# Shaping a minibinder against a bed bug odorant binding protein

The starting design is an 88-residue minibinder that lays two helices and a C-terminal tail against an odorant binding protein from Cimex lectularius. All structures and binding outcomes here come from computation, and none from measurement.

Target: MKALLVFAVLVATSYAAEQEVLSLEYSKAVLGELRKCKAQFPSITEEDYRSLITDKKLPTTRDQECFAKCYATERGYYKGPGNLDLVKLKTNNAEKYKIPENLRTANEIDDVCVKKAKSVTDDCKTVTTFYVCRATTAREKGFKFAKYHPDATV

Starting binder: HEGETLEELAQRAERLSRREQREMRALIRFYEMMLRMLRQQLQENLEEGDPAYAAENAELREMIQMALDAIQILQDALANDNNYSFFR

Computed backbone of the complex, before any changes:
């Protein structure tokens, strides 16, 4: 019984693999940029906005896709249809991830997903394809994206 | 996954997310069953009141805590599952 429970706790910890936490300053900057973009899309409800930025849903409307493009533009890595700035994305990853394995994996995911987005001709779908690719690739690799600082207001 | 459309990619992301959530919920149910069994055994030992159970009861209390910790870890993981972490 005890050996089975020790193994079970180890299995449980694999689902709670250490998730890095964004700094308060970085979290506030990101959330401010998200609110700036939300203001440009009044059709996006507060409920949908919160679900999108807390990773509970994928973009499902044109406005939600273009909200994502607005954010990528504010972050400085959207450069046009099919064109995402991988250097800027990797610079951002170095601010998010301090554990070397996490930084390496985050950069690998962005390498794959920038390439996936290159064939996309639509501006808003360029960014949405990149983000959905990141989510799918991360899940396949067991990678946990950093979370907002708990003191940052969503 | 070459040639996968945005919609197909999104559906795969949702399937992977739902599968992982089902796995975590199934594990929680398993640990809840084990917790009930351990608490029942501890309660029976205490009702007998025999001091000879003291070492077994200490072990049962440790195992109960391990099951509670596993459940808490999984519940937190379900609450914070960032399947679509687009904006960070």
């Amino acid at each position: 019984m005890k050996a089975l429970l020790v193994f079970a706790v180890l299995v449980a910890t694999s689902y709670a693999a250490e998730q890095e936490v964004l700094s308060l300053e970085y979290s506030k900057a990101v959330l401010g940029e998200l609110r700036k973009c939300k203001a440009q899309f009044p059709s996006i409800t507060e409920e949908d906005y919160r679900s999108l930025i807390t990773d509970k849903k994928l973009p499902t409307t044109r406005d939600q896709e273009c909200f994502a493009k607005c954010y990528a533009t504010e972050r400085g890595y959207y450069k046009g249809p099919g064109n995402l700035d991988l250097v800027k994305l990797k610079t951002n990853n170095a601010e998010k991830y301090k554990i070397p394995e996490n930084l390496r994996t985050a950069n690998e995911i962005d390498d794959v997903c920038v390439k996936k987005a290159k064939s996309v001709t639509d501006d808003c779908k360029t960014v949405t394809t990149f983000y959905v690719c990141r989510a799918t690739t991360a899940r396949e690799k067991g990678f946990k994206f950093a979370k907002y600082h708990p003191d940052a207001t969503v | 996954h070459e040639g996968e459309t945005l919609e197909e990619l999104a559906q795969r992301a949702e399937r992977l997310s739902r599968r992982e959530q089902r796995e975590m919920r199934a594990l929680i149910r398993f640990y809840e069953m084990m917790l009930r069994m351990l608490r029942q055994q501890l309660q029976e030992n205490l009702e007998e009141g025999d001091p000879a159970y003291a070492a077994e009861n200490a072990e049962l209390r440790e195992m109960i805590q391990m099951a509670l910790d596993a459940i808490q870890i999984l519940q937190d993981a379900l609450a914070n599952d960032n399947n679509y972490s687009f904006f960070r």

The binder's first helix begins along the target helix carrying Val132, Thr136 and Arg139, then joins the second in flanking the target's N-terminal helix. The tail reaches into a pocket lined by target Leu34, Ile53, Phe67 and Tyr131. Each trial alters the binder and is compared with the running best, initially this design.

## Trial 1: leucine in place of Phe86

Tail residue Phe86 rests against target Leu58, Pro59 and Tyr131, and its backbone hydrogen-bonds to target Arg134. The calculation is indifferent to the change, which is not kept. Leucine retains only target Pro59 and Tyr131, suggesting that a smaller hydrophobic group suffices.

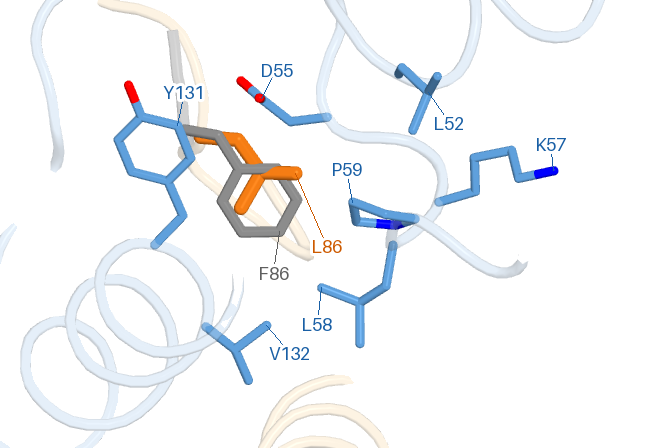
Leucine in place of Phe86 near target Leu58, Pro59 and Tyr131, with the old side chain gray, the new orange and target residues blue. Here and below, any dashes link polar atoms that lie close in one sampled model; a bond that most other predictions lack is treated as absent in the text.

## Trial 2: phenylalanine in place of Leu6, tyrosine in place of Ala70

Leu6, in the first helix, meets target Lys125, Thr128, Thr129 and Val132; Ala70, in the second, touches target Val9. The pair is predicted to weaken binding and is dropped. No reliable pose emerges. Either ring might crowd its site.

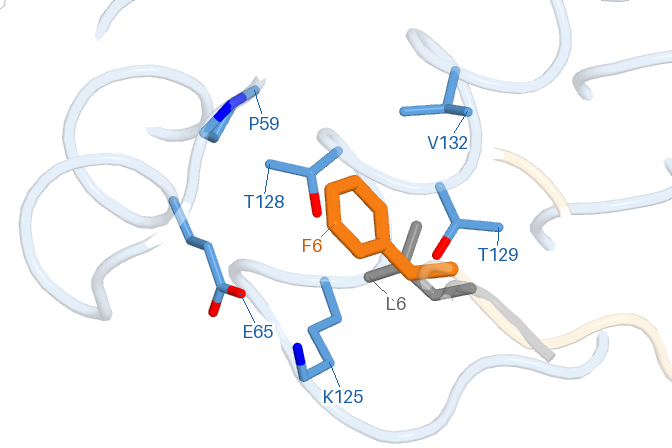
Phenylalanine in place of Leu6, with target Lys125, Thr128, Thr129 and Val132.

## Trial 3: phenylalanine in place of Glu14, methionine in place of Tyr84

Glu14, in the first helix, grazes target Leu58, while tail residue Tyr84 lies along the target loop from Asp55 to Leu58. The calculation strongly disfavors this variant, so it is discarded. Its placement is uncertain; losing tyrosine's broad ring may matter, but so may the added bulk at 14.

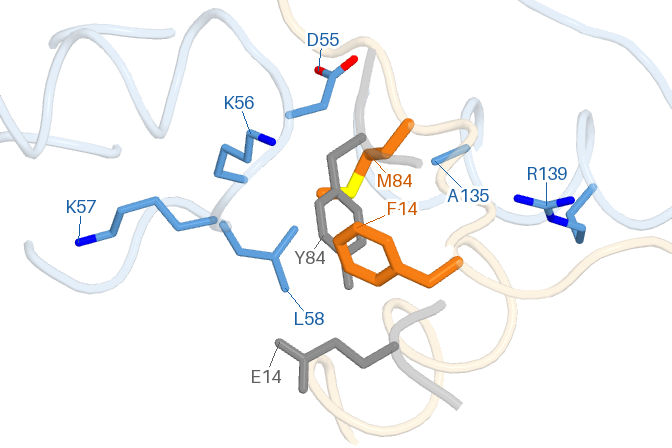
Phenylalanine in place of Glu14 and methionine in place of Tyr84, beside target Asp55 to Leu58.

## Trial 4: phenylalanine in place of Met63, isoleucine in place of Leu74

In the second helix, Met63 contacts target Met1, Lys2 and Leu5, and Leu74 contacts target Ala12 and Tyr15. Predicted binding holds level, and the running best stands. Phenylalanine loses target Met1 while isoleucine keeps both partners, so this face seems to accept different hydrophobic shapes.

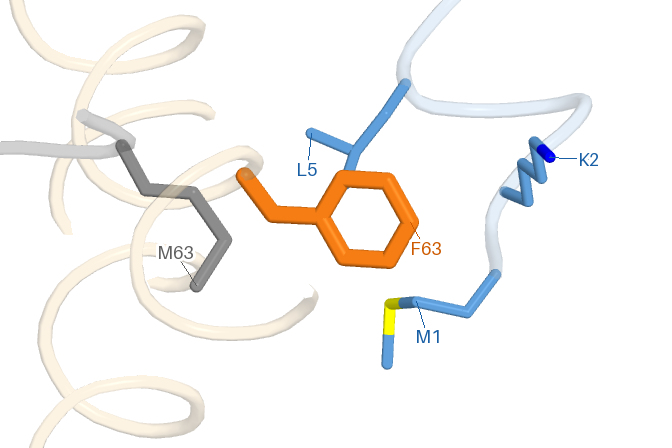
Phenylalanine in place of Met63, with target Met1, Lys2 and Leu5.

## Trial 5: tryptophan in place of Met24 and of Phe87

Met24, in the first helix, touches target Tyr15. Phe87 fills the target pocket of Leu34, Leu52, Ile53, Phe67, Ala68, Tyr71 and Tyr131. The calculation shows no preference, and neither change is kept. Both tryptophans preserve these contacts, and Trp87 adds a hydrogen bond to target Leu52's backbone. Binder Glu20, Glu23 and Leu27 lose target Tyr15, perhaps offsetting that gain.

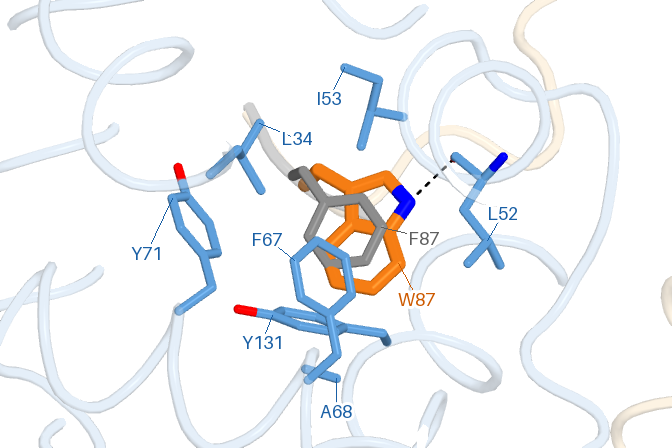
Tryptophan in place of Phe87, among target Leu52, Phe67, Tyr71 and Tyr131.

## Trial 6: arginine in place of Leu16, lysine in place of Tyr84

Leu16, in the first helix, leans on target Arg139 and Glu140; Tyr84 covers target Asp55 to Leu58. This pair is disfavored by the calculation and set aside. It yields no dependable pose. Repulsion from target Arg139, Lys56 and Lys57 is plausible, as is loss of the tyrosine ring, which also fits trial 3.

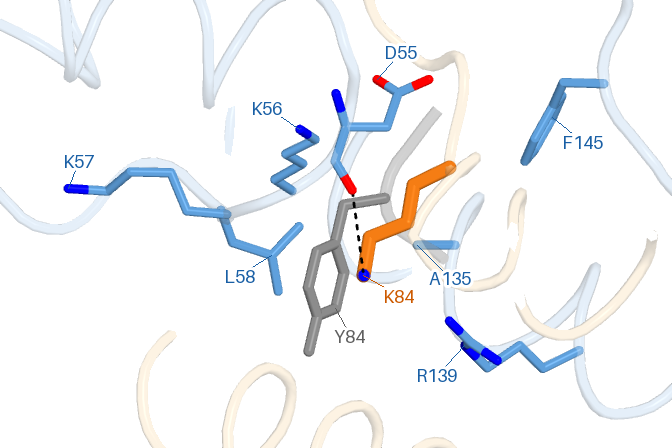
Lysine in place of Tyr84, near target Asp55, Lys56, Lys57 and Leu58.

## Trial 7: methionine in place of Ala10, valine in place of Ala13

In the first helix, Ala10 scarcely reaches target Leu58 and Val132, and Ala13 touches target Thr136. Together the changes are predicted to strengthen binding, and both enter the running best. Met10 now nestles against target Leu58, Pro59 and Val132, and Val13 against target Leu58, Ala135 and Thr136. They probably fill hydrophobic space the alanines left empty, though their shares cannot be separated.

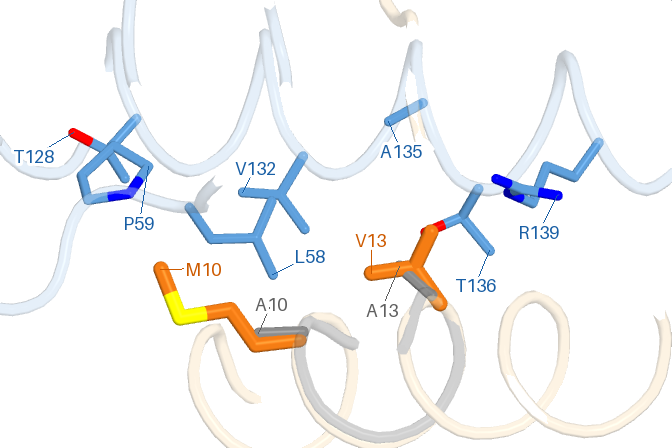
Methionine in place of Ala10 and valine in place of Ala13, with target Leu58, Pro59, Val132, Ala135 and Thr136.

## Trial 8: glutamate in place of Phe30, glutamine in place of Tyr31

Further along that helix, Phe30 touches target Leu4, while Tyr31 contacts target Ala8 and hydrogen-bonds to its backbone. Computed binding is about the same, and the pair is left behind. Glu30 makes no lasting contact, and Gln31 still touches target Ala8 without the bond. Neither ring appears essential.

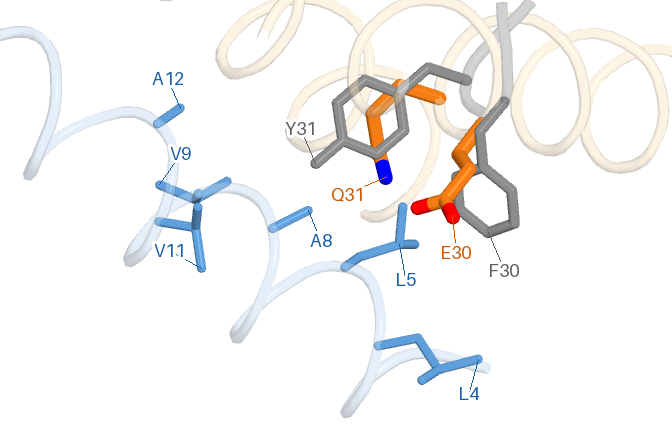
Glutamate in place of Phe30 and glutamine in place of Tyr31, near target Leu4 and Ala8.

## Trial 9: tyrosine in place of Leu9

Leu9, in the first helix, sits against target Val132, Cys133 and Thr136. The change is predicted to weaken binding greatly and is rejected. No trustworthy pose remains, possibly because a rigid, hydroxyl-tipped ring cannot fit where leucine does.

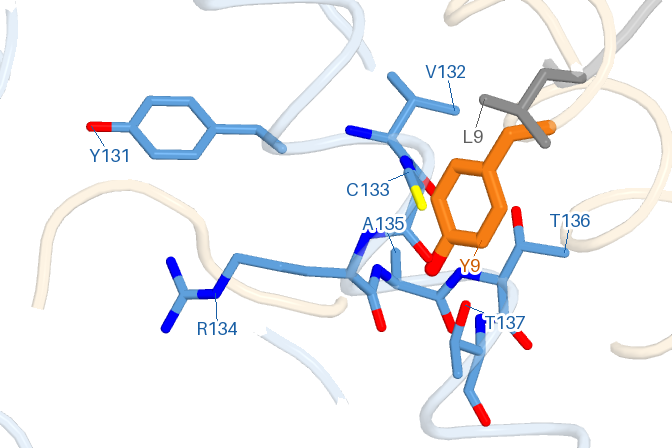
Tyrosine in place of Leu9, overlaid on the earlier pose, with target Val132, Cys133 and Thr136.

## Trial 10: aspartate in place of Glu20, arginine in place of Tyr31

Glu20, midway along the first helix, touches target Tyr15 and forms a salt bridge with target Arg139; Tyr31 bonds to target Ala8. The calculation neither favors nor disfavors the pair, which is not adopted. Asp20 keeps only the salt bridge, and Arg31 finds no stable partner, again suggesting that tyrosine's hydrogen bond is dispensable.

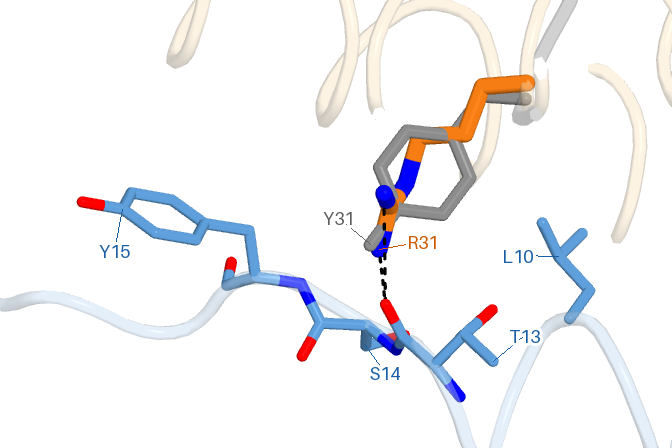
Arginine in place of Tyr31, the old binder overlaid on the new pose, with target Leu10, Thr13, Ser14 and Tyr15.

## Trial 11: glutamine in place of Glu20, leucine in place of Phe30

Glu20 still meets target Tyr15 and Arg139, and Phe30 target Leu4. The calculation favors this variant, making it the running best. Gln20 trades the salt bridge for a hydrogen bond to target Arg139, Leu30 has no persistent contact, and binder Glu23 settles against target Tyr15. These contacts do not clearly explain the gain, and neither change can be credited alone.

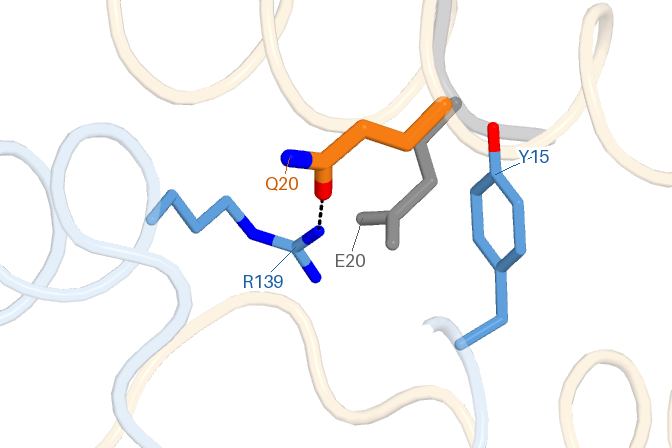
Glutamine in place of Glu20, with target Tyr15 and Arg139.

## Trial 12: leucine in place of Tyr31

Tyr31 touches target Ala8 and hydrogen-bonds to its backbone. Leucine is predicted to strengthen binding and is carried forward. It keeps the contact without the bond, while binder Leu27 gains target Ala8 and binder Met34 gains target Met1 and Leu4. A compact nonpolar group probably seats this greasy target helix better. That fits the lack of gain with glutamine or arginine here, although each came with another change.

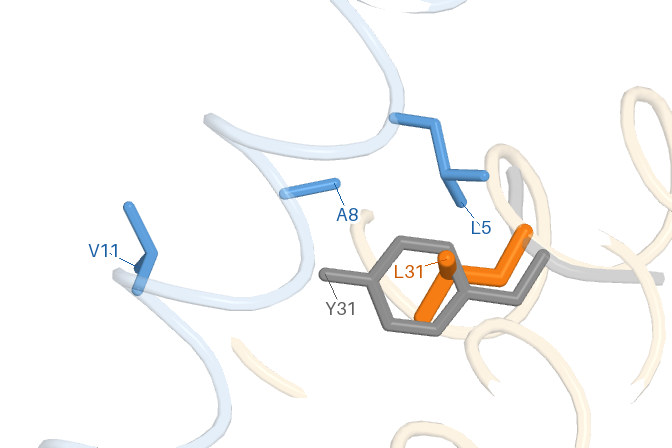
Leucine in place of Tyr31, with target Leu5, Ala8 and Val11.

## Trial 13: tyrosine in place of Glu59

Glu59, in the second helix, forms a salt bridge with target Lys2. The change is disfavored by the calculation and goes no further. Tyrosine still touches that lysine but cannot balance its charge, the likely cost.

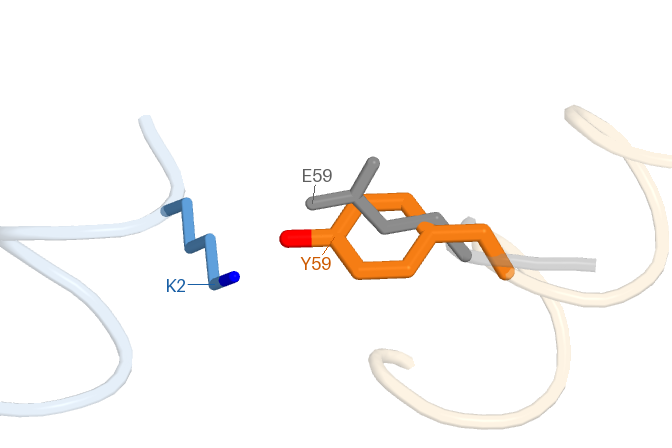
Tyrosine in place of Glu59, beside target Lys2.

## Trial 14: proline in place of Asn82

Tail residue Asn82 only brushes target Asp55 and Arg139. Predicted binding barely moves, so asparagine stays. Proline meets target Lys56 while binder Phe87 loses a backbone hydrogen bond to target Tyr148, perhaps an even trade.

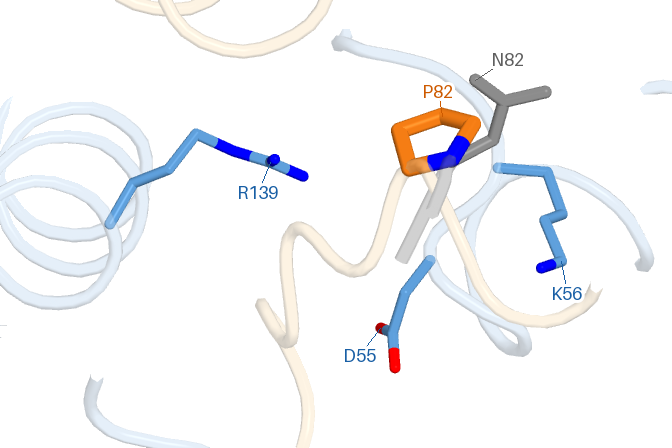
Proline in place of Asn82, with target Asp55, Lys56 and Arg139.

## Trial 15: glycine in place of Ser85, leucine in place of Phe86

Ser85 hydrogen-bonds to target Asp55 through backbone and side chain and touches target Phe145. Phe86 contacts target Leu58, Pro59, Tyr131, Val132 and Arg134. The calculation rates the variant about equal, and it is not retained. Gly85 keeps the backbone bond and Leu86 keeps target Leu58, Pro59 and Tyr131, which apparently is enough.

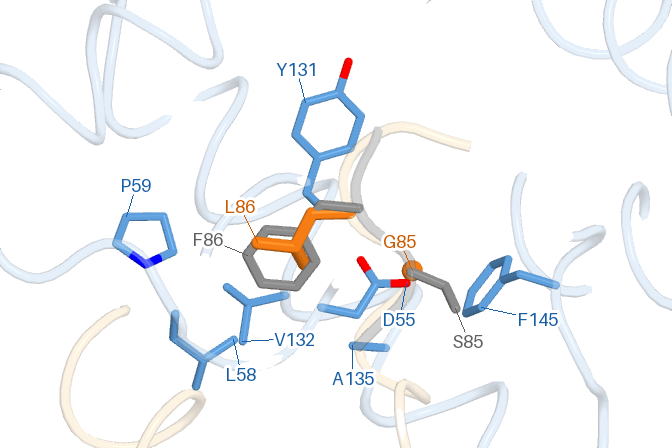
Glycine in place of Ser85 and leucine in place of Phe86, near target Asp55, Leu58, Pro59 and Tyr131.

## Trial 16: phenylalanine in place of Leu38, proline in place of Asn82

Leu38, late in the first helix, skims target Met1 and Leu5, as Asn82 does target Asp55 and Arg139. Binding is predicted to stay much the same, and both changes are dropped. Phe38 packs against target Met1 and Leu5, and Pro82 touches target Lys56 and bonds to it through the backbone. Contacts lost by binder Arg12 and Met63 may cancel these additions.

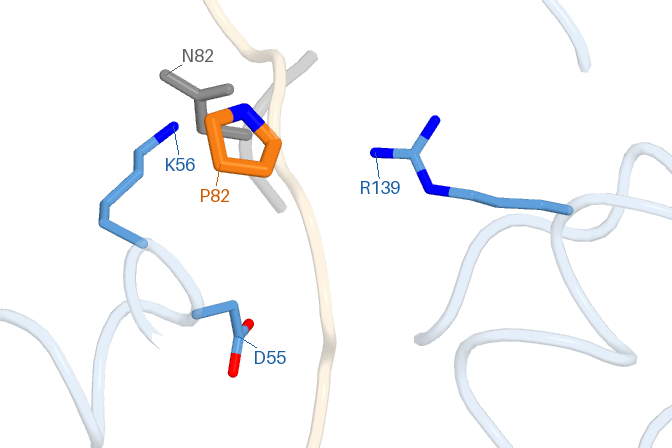
Proline in place of Asn82, near target Asp55, Lys56 and Arg139.

## The resulting design

The overall best comes from trial 12 and carries Met10, Val13, Gln20, Leu30 and Leu31. Its interface is modelled with confidence, and it is predicted to bind far more strongly than the start.

Final binder: HEGETLEELMQRVERLSRRQQREMRALIRLLEMMLRMLRQQLQENLEEGDPAYAAENAELREMIQMALDAIQILQDALANDNNYSFFR

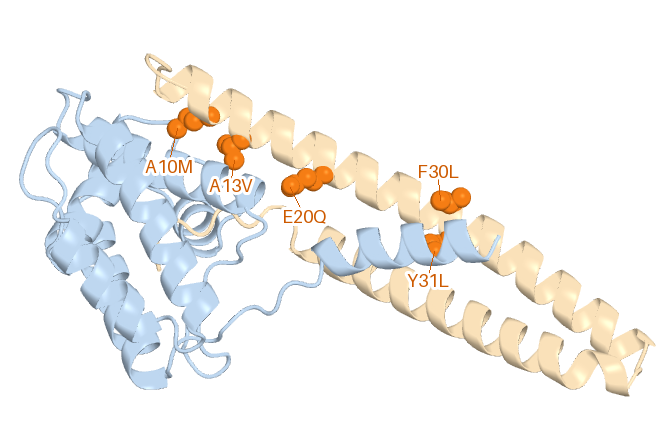
The final complex, target pale blue and binder pale orange, with side chains that differ from the start as orange spheres.

## What this target wants

The predictions favor moderately sized hydrophobic side chains along the binder's first helix: leucine at 6, 9 and 16, with methionine at 10 and valine at 13 together, facing target Leu58 and the helix bearing Val132 and Thr136. Against the target's N-terminal helix, they favor leucine at binder position 31, with glutamate at 59 to pair with target Lys2. Glutamine at binder position 20, facing target Arg139, is favored in combination with leucine at 30.

In the modelled tail, phenylalanine or tryptophan at 87 fills the pocket, Tyr84 covers the neighboring target loop, and Arg88 pairs with target Asp55. Binder positions 82, 85 and 86 tolerate the alternatives tried.

The predictions argue against tyrosine at binder positions 9 and 59. They also warn against aromatic rings at 6 and 70, phenylalanine at 14, arginine at 16 and replacing Tyr84, though these changes are tested only in pairs.